# Shaping a nanobody against a Vibrio fimbrial protein

A surface crowded with both acidic and basic side chains poses a chemical problem: a binder must displace water from those groups while offering suitable partners in return. The target here, a fimbrial protein from Vibrio, presents such a surface, with charges scattered among tyrosines and small nonpolar residues on strands and loops.

The target sequence is: MIKKLSSFLLMAVFSFSVNAACNKDECVGKGNEVVTSLMVHEGGVYVIPPEGSRNNLDCRLDGHSMTLNHSHPYFKEVYSTILTAMATNNKLMVRIKNGSQGCQVAYARIYY

The starting nanobody, 125 residues long, is: QVQLQESGGGLVQAGGSLRLSCTTSGFTFSIDDLSWFRQAPGEEREFVGAILWLGSYTDYADSVKGRFTISRDNAKNTFYLQMNSLKTEDTAVYYCAAYVDDSDPYDFGFSKYYWGQGTQVTVSS

Modelled complex:
């Protein structure tokens, strides 16, 4: 009786899988899932996070994008880290500056 | 066993200055950044600023930029929030926090904050 209902509900609840997601502070997942689109423009780089959770970020997205501005003191290093994670599909974490306009990228971490 | 302890809160007049300290201990994983947050009564906890653990790069909320400065003394396992030109709207409980990622390449969990107990800052007009 309870076993049949419980097993069915547990299977439904635990079938959920998240490969890339954002919370208030960061987006994390495989590199080509954390970055769904990347656009290079004259002011820097738009980094588009996963659609399902990107509005959880404690900042204002620029449209759908986090922003990595050329004014970032480590622009080249952060950009290179993101590109490497996308190319290798290693785990990537992208940290935002809380409260920022454009959800400015603070730093990124690639994992091996 | 991980601990953060704030100190230096108190009452100060508008236009005054105050320096908060945060001492860290018991961390077995690398800290990514150290942060200050604040919370006024009836409001959500609000980011104030952060400093990278291994560097001097800092980031601040727009509301405090130019008035607040974060610094660190690694020899004392202590970091500081220097608050200048204080306003009555800066009145809050101030928390220090450590942002830590102890995950591995196959664990897609989020980094976590470890929080101090908070110290009250009151700015009178």
């Amino acid at each position: 009786m309870i076993k049949k209902l419980s097993s069915f509900l547990l299977m439904a609840v635990f079938s959920f899988s998240v490969n890339a997601a954002c919370n208030k502070d960061e987006c994390v997942g495989k590199g080509n899932e954390v970055v769904t689109s990347l656009m290079v423009h004259e002011g820097g780089v738009y980094v588009i996070p996963p659609e399902g959770s990107r509005n959880n970020l404690d900042c204002r997205l620029d449209g759908h994008s986090m922003t990595l501005n050329h004014s970032h003191p480590y622009f080249k290093e952060v950009y290179s880290t993101i590109l490497t994670a996308m190319a290798t599909n290693n785990k990537l974490m992208v940290r935002i500056k809380n409260g920022s306009q454009g959800c400015q990228v603070a730093y990124a971490r690639i994992y091996y | 066993q991980v601990q953060l302890q704030e100190s230096g809160g108190g009452l100060v007049q508008a236009g005054g200055s105050l320096r908060l300290s945060c001492t860290t201990s018991g961390f077995t994983f690398s800290i990514d950044d150290l942060s200050w947050f604040r919370q006024a009564p009836g409001e959500e906890r609000e980011f104030v600023g952060a400093i990278l653990w291994l560097g001097s790069y800092t980031d601040y909320a727009d509301s405090v930029k130019g008035r607040f400065t974060i610094s660190r003394d690694n020899a004392k396992n202590t970091f500081y929030l220097q608050m200048n030109s204080l306003k009555t709207e800066d009145t809050a409980v101030y928390y220090c926090a450590a942002y830590v990622d102890d995950s591995d390449p196959y664990d897609f969990g989020f980094s976590k904050y470890y929080w101090g107990q908070g110290t009250q800052v009151t700015v009178s007009s």

Every structure and outcome below reflects a computed view of the interface rather than a laboratory measurement. Numbering runs sequentially along each chain, not by an antibody scheme, and residues belong to the binder unless marked as the target's. Each step makes two swaps in the best design so far and is compared with it. The swaps lie in the three binding loops, CDR1, CDR2 and CDR3.

## Y57→K and F110→M

With Y57→K in CDR2 and F110→M in CDR3, the modelled interface deteriorates sharply. Y57 originally rests against target P73 and Y74 and hydrogen bonds to target K97, while F110 lies across target A21, C22, N23, E26 and V28. The variant cannot be placed reliably on the target. Trading two rigid rings for flexible chains may loosen both patches.

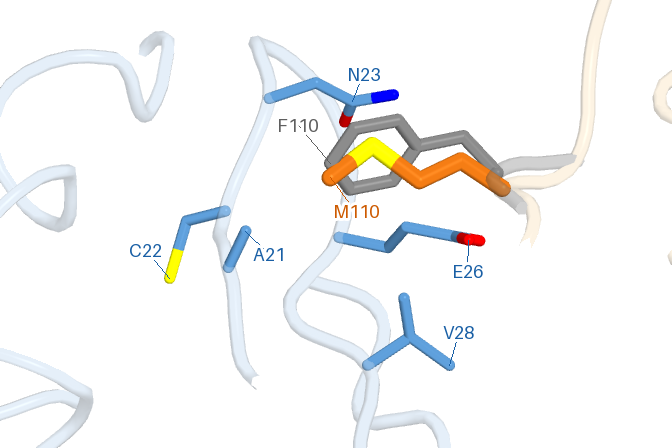
F110→M is shown with the old side chain in gray, the new one in orange, and target A21, C22, N23, E26 and V28 in blue. Here and below, any dashes link polar atoms that lie close in one sampled model; some don't hold up in repeat predictions, and the text doesn't count them.

## Y99→I and D107→Y

The predicted effect of Y99→I and D107→Y, both in CDR3, is negative. Y99 lies against target D25 and R95 and hydrogen bonds to target E26, whereas isoleucine only grazes the arginine. Position 107 keeps its backbone hydrogen bond to target K91. Target R95 exchanges its partners D33 and Y113 for D32 and S111, and D32 comes close to the like charge of target E26, a possible further cost.

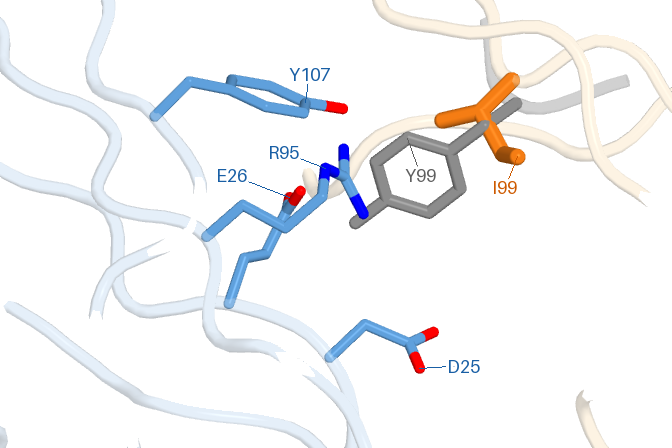
Y99→I appears beside target D25, E26, R95 and Y107.

## G109→I and S111→V

The CDR3 pair G109→I and S111→V is computed to be strongly unfavorable. G109 only brushes target E26, V28 and K91, but S111 holds target E26 through both backbone and side-chain hydrogen bonds. No dependable arrangement emerges for the variant. Valine lacks the serine hydroxyl, and two branched side chains may also strain the loop.

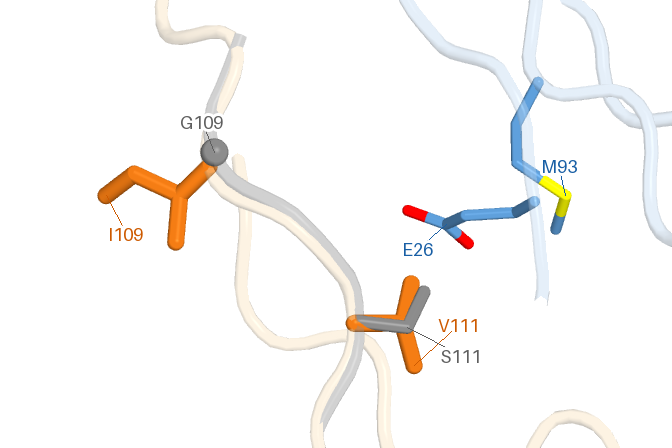
S111→V and G109→I are drawn with target E26 and M93.

## Y99→L and F110→R

Combining Y99→L with F110→R is predicted to diminish binding greatly. Leucine cannot reproduce the tyrosine's hydrogen bond to target E26, and arginine brings a charge where a ring covered target A21, C22 and V28. Either could be responsible, as the new contacts are too uncertain to read.

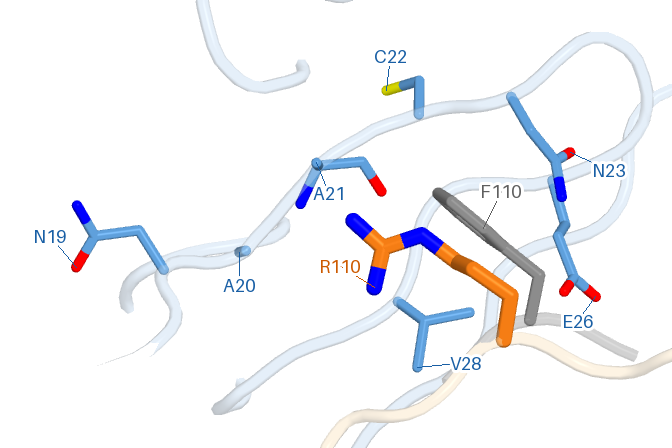
F110→R is shown near target N19 through N23, E26 and V28.

## Y57→F and F110→M

Y57→F with F110→M has a negative predicted effect. Phenylalanine keeps the ring that met target P73 and Y74 but lacks the hydroxyl available to target K97, and the binder's placement is uncertain. The setback is smaller than with Y57→K and the same methionine, suggesting that a ring suits position 57 better than lysine does.

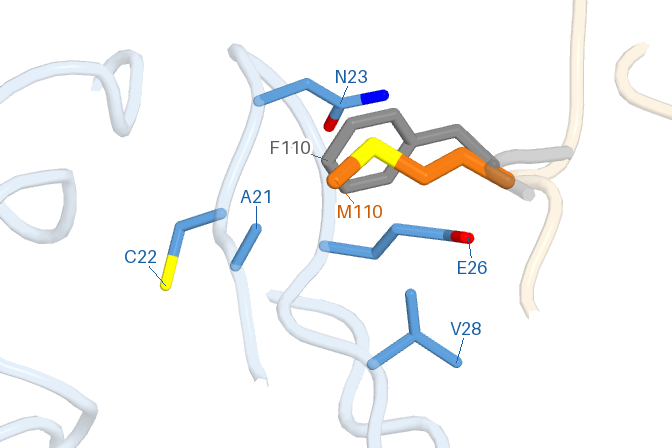
F110→M appears with target A21, C22, N23, E26 and V28.

## Y99→E and D107→P

After Y99→E and D107→P, the modelled interface deteriorates severely. No trustworthy complex is available to explain this, but glutamate would put an acid near target D25 and E26. Proline restricts the backbone and has no amide hydrogen, which could upset the backbone bond between position 107 and target K91.

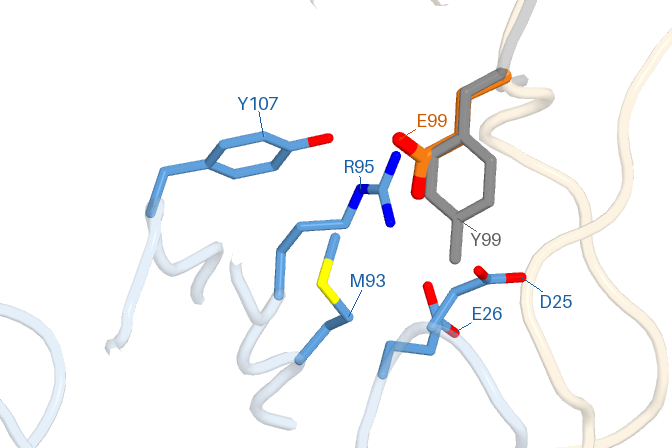
Y99→E is laid onto the earlier design's pose beside target D25, E26 and R95.

## D32→L and F110→L

The predicted effect of D32→L in CDR1 together with F110→L is strongly negative. D32 rests on target Y107 and forms a salt bridge with target R109, a pairing that leucine cannot make. At position 110, leucine stays nonpolar but offers less surface than phenylalanine. Where this variant would sit is unresolved.

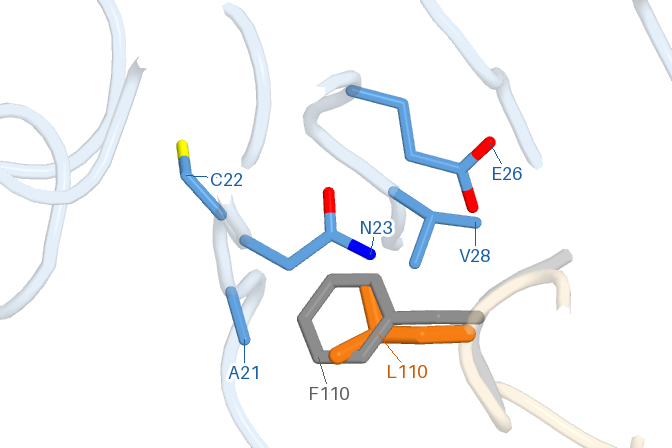
F110→L is drawn with target A21, C22, N23, E26 and V28.

## Y99→L and F110→S

Y99→L paired with F110→S is computed to be highly unfavorable. Both original aromatic residues contact target E26, and without them the binder finds no clear position. Small, polar serine probably leaves much of the patch around target A21 and V28 uncovered.

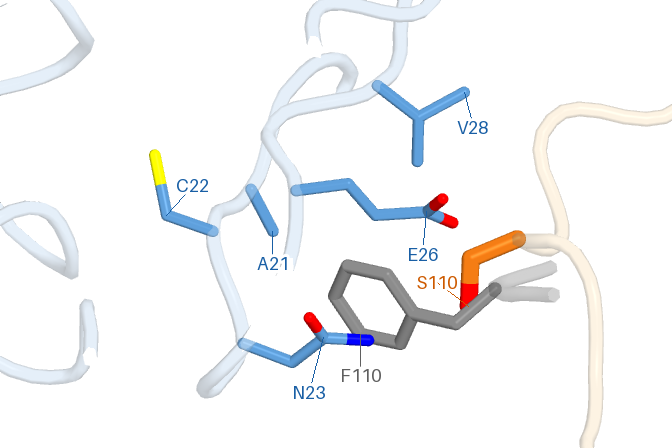
F110→S is shown beside target A21, C22, N23, E26 and V28.

## P105→M and F110→L

The CDR3 swaps P105→M and F110→L are predicted to diminish binding substantially. P105 originally leans on target Y112, and its ring may help hold the loop in shape. The variant's contacts cannot be assigned. F110→L has now appeared in two poor variants, though never alone.

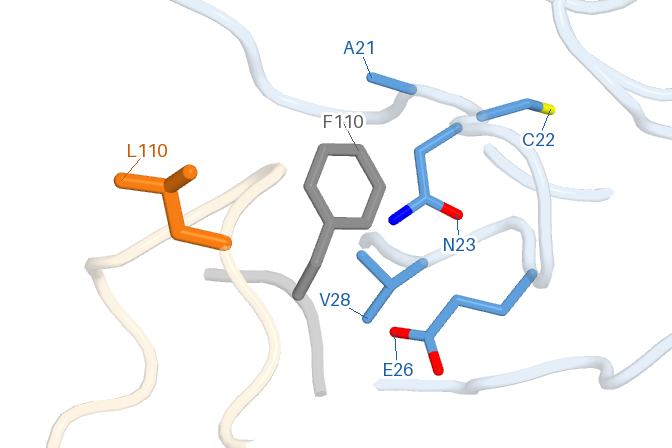
F110→L is overlaid on the earlier design's pose near target A21, C22, N23, E26 and V28.

## D32→E and F110→N

With D32→E and F110→N, the modelled interface deteriorates. Glutamate retains the charge that paired with target R109, on a longer arm, while asparagine replaces a broad nonpolar face with a small amide. The predicted geometry is too doubtful to show whether the salt bridge survives.

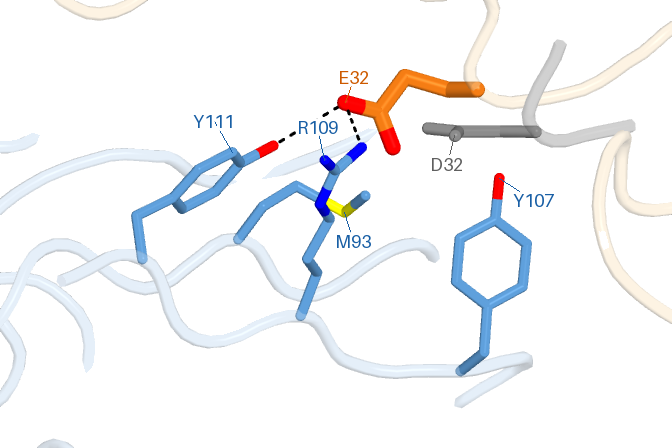
D32→E appears with target M93, Y107, R109 and Y111.

## Y99→N and P105→S

The predicted effect of Y99→N and P105→S is roughly neutral, and neither is kept. N99 makes only glancing contact with target E26 and R95, while S105 replaces packing against target Y112 with a hydrogen bond to its backbone. In CDR2, S56 gains a hydrogen bond to target Y74, and Y57 meets target A106. These gains may offset the lost tyrosine, which is evidently not indispensable.

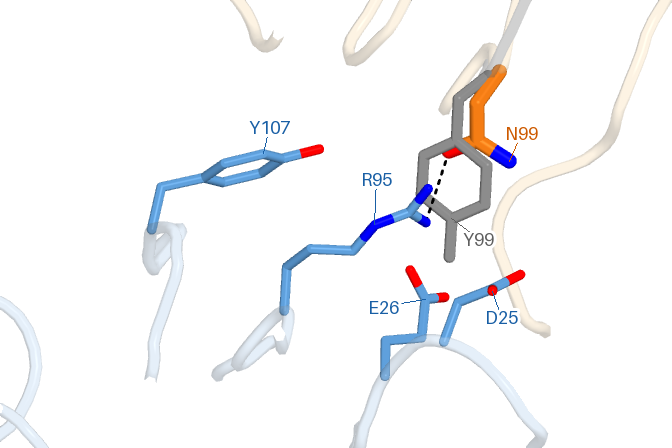
Y99→N is drawn near target D25, E26, R95 and Y107.

## D32→M and F110→V

D32→M with F110→V is computed to be very unfavorable. Methionine has no charge to offer target R109, and valine is probably too short to span the patch that phenylalanine covered. The variant yields no convincing complex in which to check either idea.

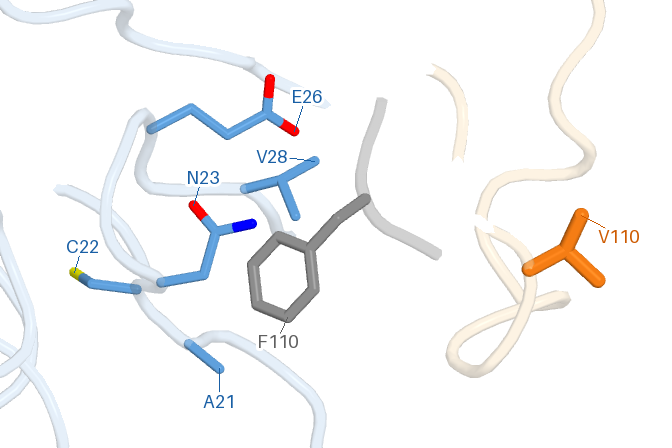
F110→V is placed on the earlier design's pose with target A21, C22, N23, E26 and V28.

## G109→W and S111→Y

Introducing G109→W and S111→Y makes the modelled interface deteriorate markedly. Two small residues close to target E26 become bulky aromatics, and the binder no longer has a well-defined position. Together with the earlier isoleucine and valine pair, this suggests limited room at one or both sites.

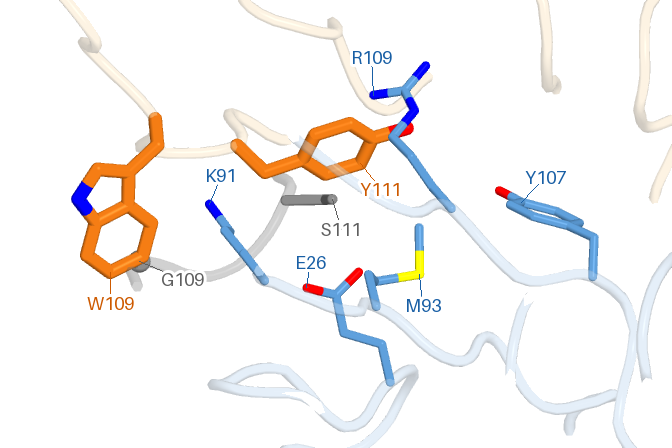
G109→W and S111→Y are laid onto the earlier design's pose among target E26, K91, M93, Y107 and R109.

## S103→D and F110→D

For S103→D and F110→D in CDR3, the predicted effect is strongly negative. S103 hydrogen bonds to target K91, which aspartate might also do. Aspartate at 110, however, would remove nonpolar cover and face the like charge of target E26. This remains inference, since the variant's placement is unreliable.

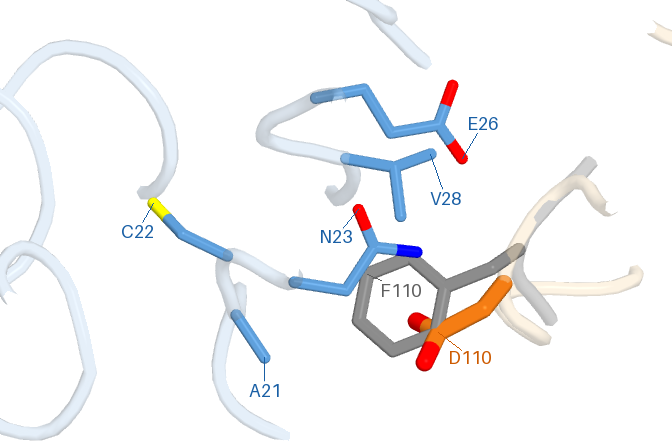
F110→D appears beside target A21, C22, N23, E26 and V28.

## D107→Y and Y113→D

Together, D107→Y and Y113→D in CDR3 are predicted to diminish binding sharply. Y113 originally hydrogen bonds to target R95. Aspartate may fall short of that partner and be repelled by target D25, although no firm structure supports this. D107→Y kept its backbone bond to target K91 earlier, which casts suspicion on Y113→D without isolating it.

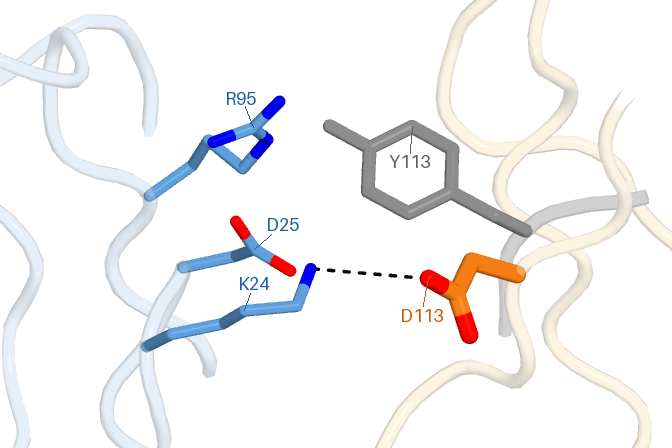
Y113→D is shown with target K24, D25 and R95.

## D104→S and Y106→T

With D104→S and Y106→T in CDR3, the modelled interface improves, and both swaps are carried forward. Position 104 makes the same backbone hydrogen bond to target K91 before and after, and neither residue at 106 touches the target consistently. The contacts do not explain the gain, though a change in the loop's preferred shape is possible.

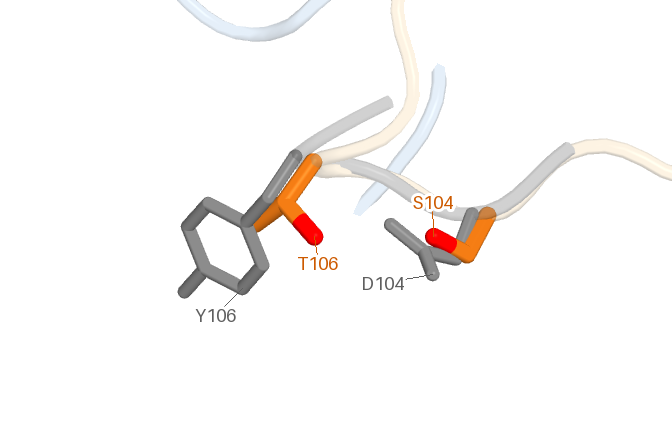
D104→S and Y106→T are shown with no target residue close enough to be drawn.

## D59→Y and Y99→K

D59→Y in CDR2 with Y99→K is computed to be favorable, giving a new best design so far. D59 rested only on target K97, whereas Y59 also covers target A106 and Y107 and hydrogen bonds to target R95. K99 forms a salt bridge with target E26 but lies against the like charge of target R95. Nearby, Y57 gains a hydrogen bond to target H72 and shifts its packing from target K97 to target Y74. The broader CDR2 contact may drive the gain, but the two swaps cannot be separated.

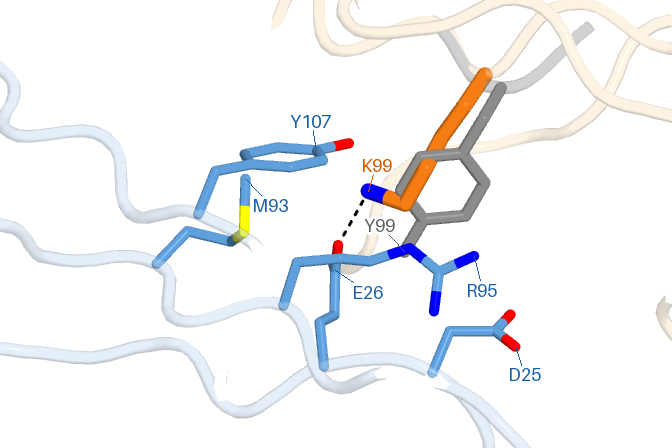
Y99→K is drawn among target D25, E26, M93, R95 and Y107.

## K99→Y and D101→P

K99→Y and D101→P in CDR3 are predicted to boost binding greatly, and both are kept. The restored tyrosine gives up the salt bridge but again lies against target D25 and R95 and hydrogen bonds to target E26, without charge repulsion. D101 had hydrogen bonds to target R109 and Y111 and rested on the latter, while P101 simply presses against target R109.

Neighboring D102 gains a salt bridge with target K91 and a backbone hydrogen bond to target Y111, and F108 reaches target A20. In exchange, Y59 loses contact with target Y107, S103 its bond to target K91, and P105 its contact with target Y112. Proline may settle the loop into a better-fitting shape, though the returning tyrosine could share the credit.

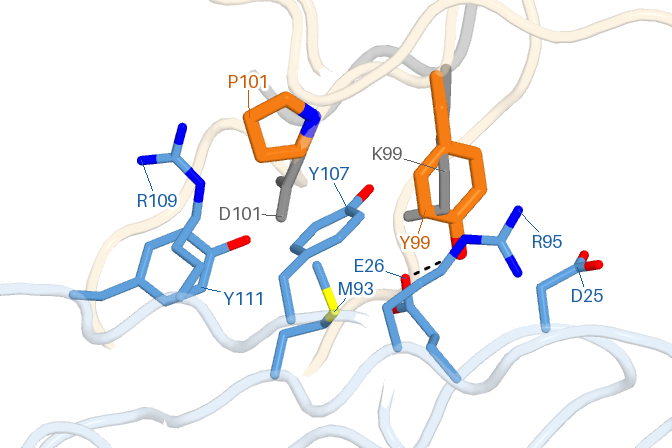
K99→Y and D101→P appear with target D25, E26, R95, R109 and Y111.

## P105→V and G109→Q

The predicted effect of P105→V and G109→Q is negative, so neither is retained. P105 now lies against target Y111, whereas valine meets target Y112. Glutamine, like glycine, only skims target E26, V28 and K91. F108 shifts from target A20 and A21 toward target G29, hinting that the loop sits differently without its proline and glycine.

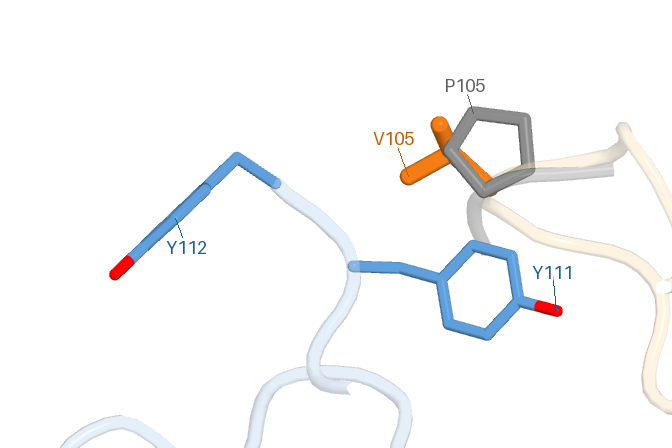
P105→V is shown beside target Y111 and Y112.

## The resulting design: D59→Y, D101→P, D104→S and Y106→T

The best design overall comes from the K99→Y and D101→P step. It carries four net swaps, with position 99 back at tyrosine, and its confidently modelled interface is far better than that of the start.

Its sequence is: QVQLQESGGGLVQAGGSLRLSCTTSGFTFSIDDLSWFRQAPGEEREFVGAILWLGSYTYYADSVKGRFTISRDNAKNTFYLQMNSLKTEDTAVYYCAAYVPDSSPTDFGFSKYYWGQGTQVTVSS

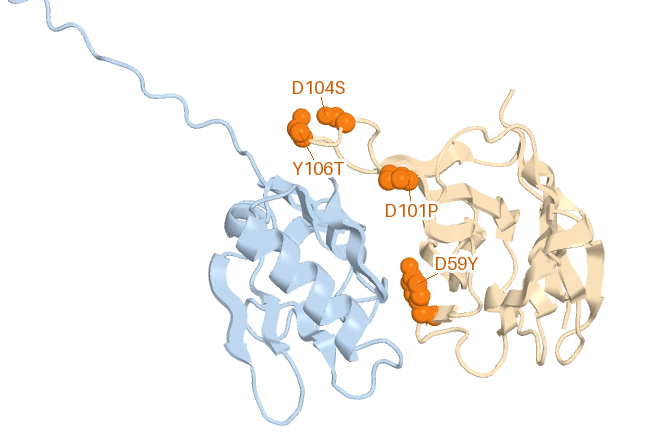
The whole complex is shown with the target in pale blue, the binder in pale orange, and side chains that differ from the start as orange spheres.

## What this target wants from a binder

The predictions favor a broad nonpolar ring at position 110, covering target A21 through N23, E26 and V28. Every variant lacking F110 fares worse, although each carries a second swap. Around target D25, E26 and R95, they favor neutral hydrogen-bonding side chains at S111, Y113 and Y99, the last being replaceable in some combinations. In CDR2, Y57 covers the target's H72 to Y74 loop, and Y59 meets target K97 and A106.

In the best model, acids face the target's bases: D32 pairs with target R109, D33 with target R95, D102 with target K91, and framework E44 with target K24. The favored CDR3 has prolines at 101 and 105, small polar residues at 104 and 106, and glycine at 109, perhaps for loop shape as much as for contact. The predictions argue against shrinking or charging position 110, adding bulk at 109 and 111, and placing new acids beside target D25 and E26.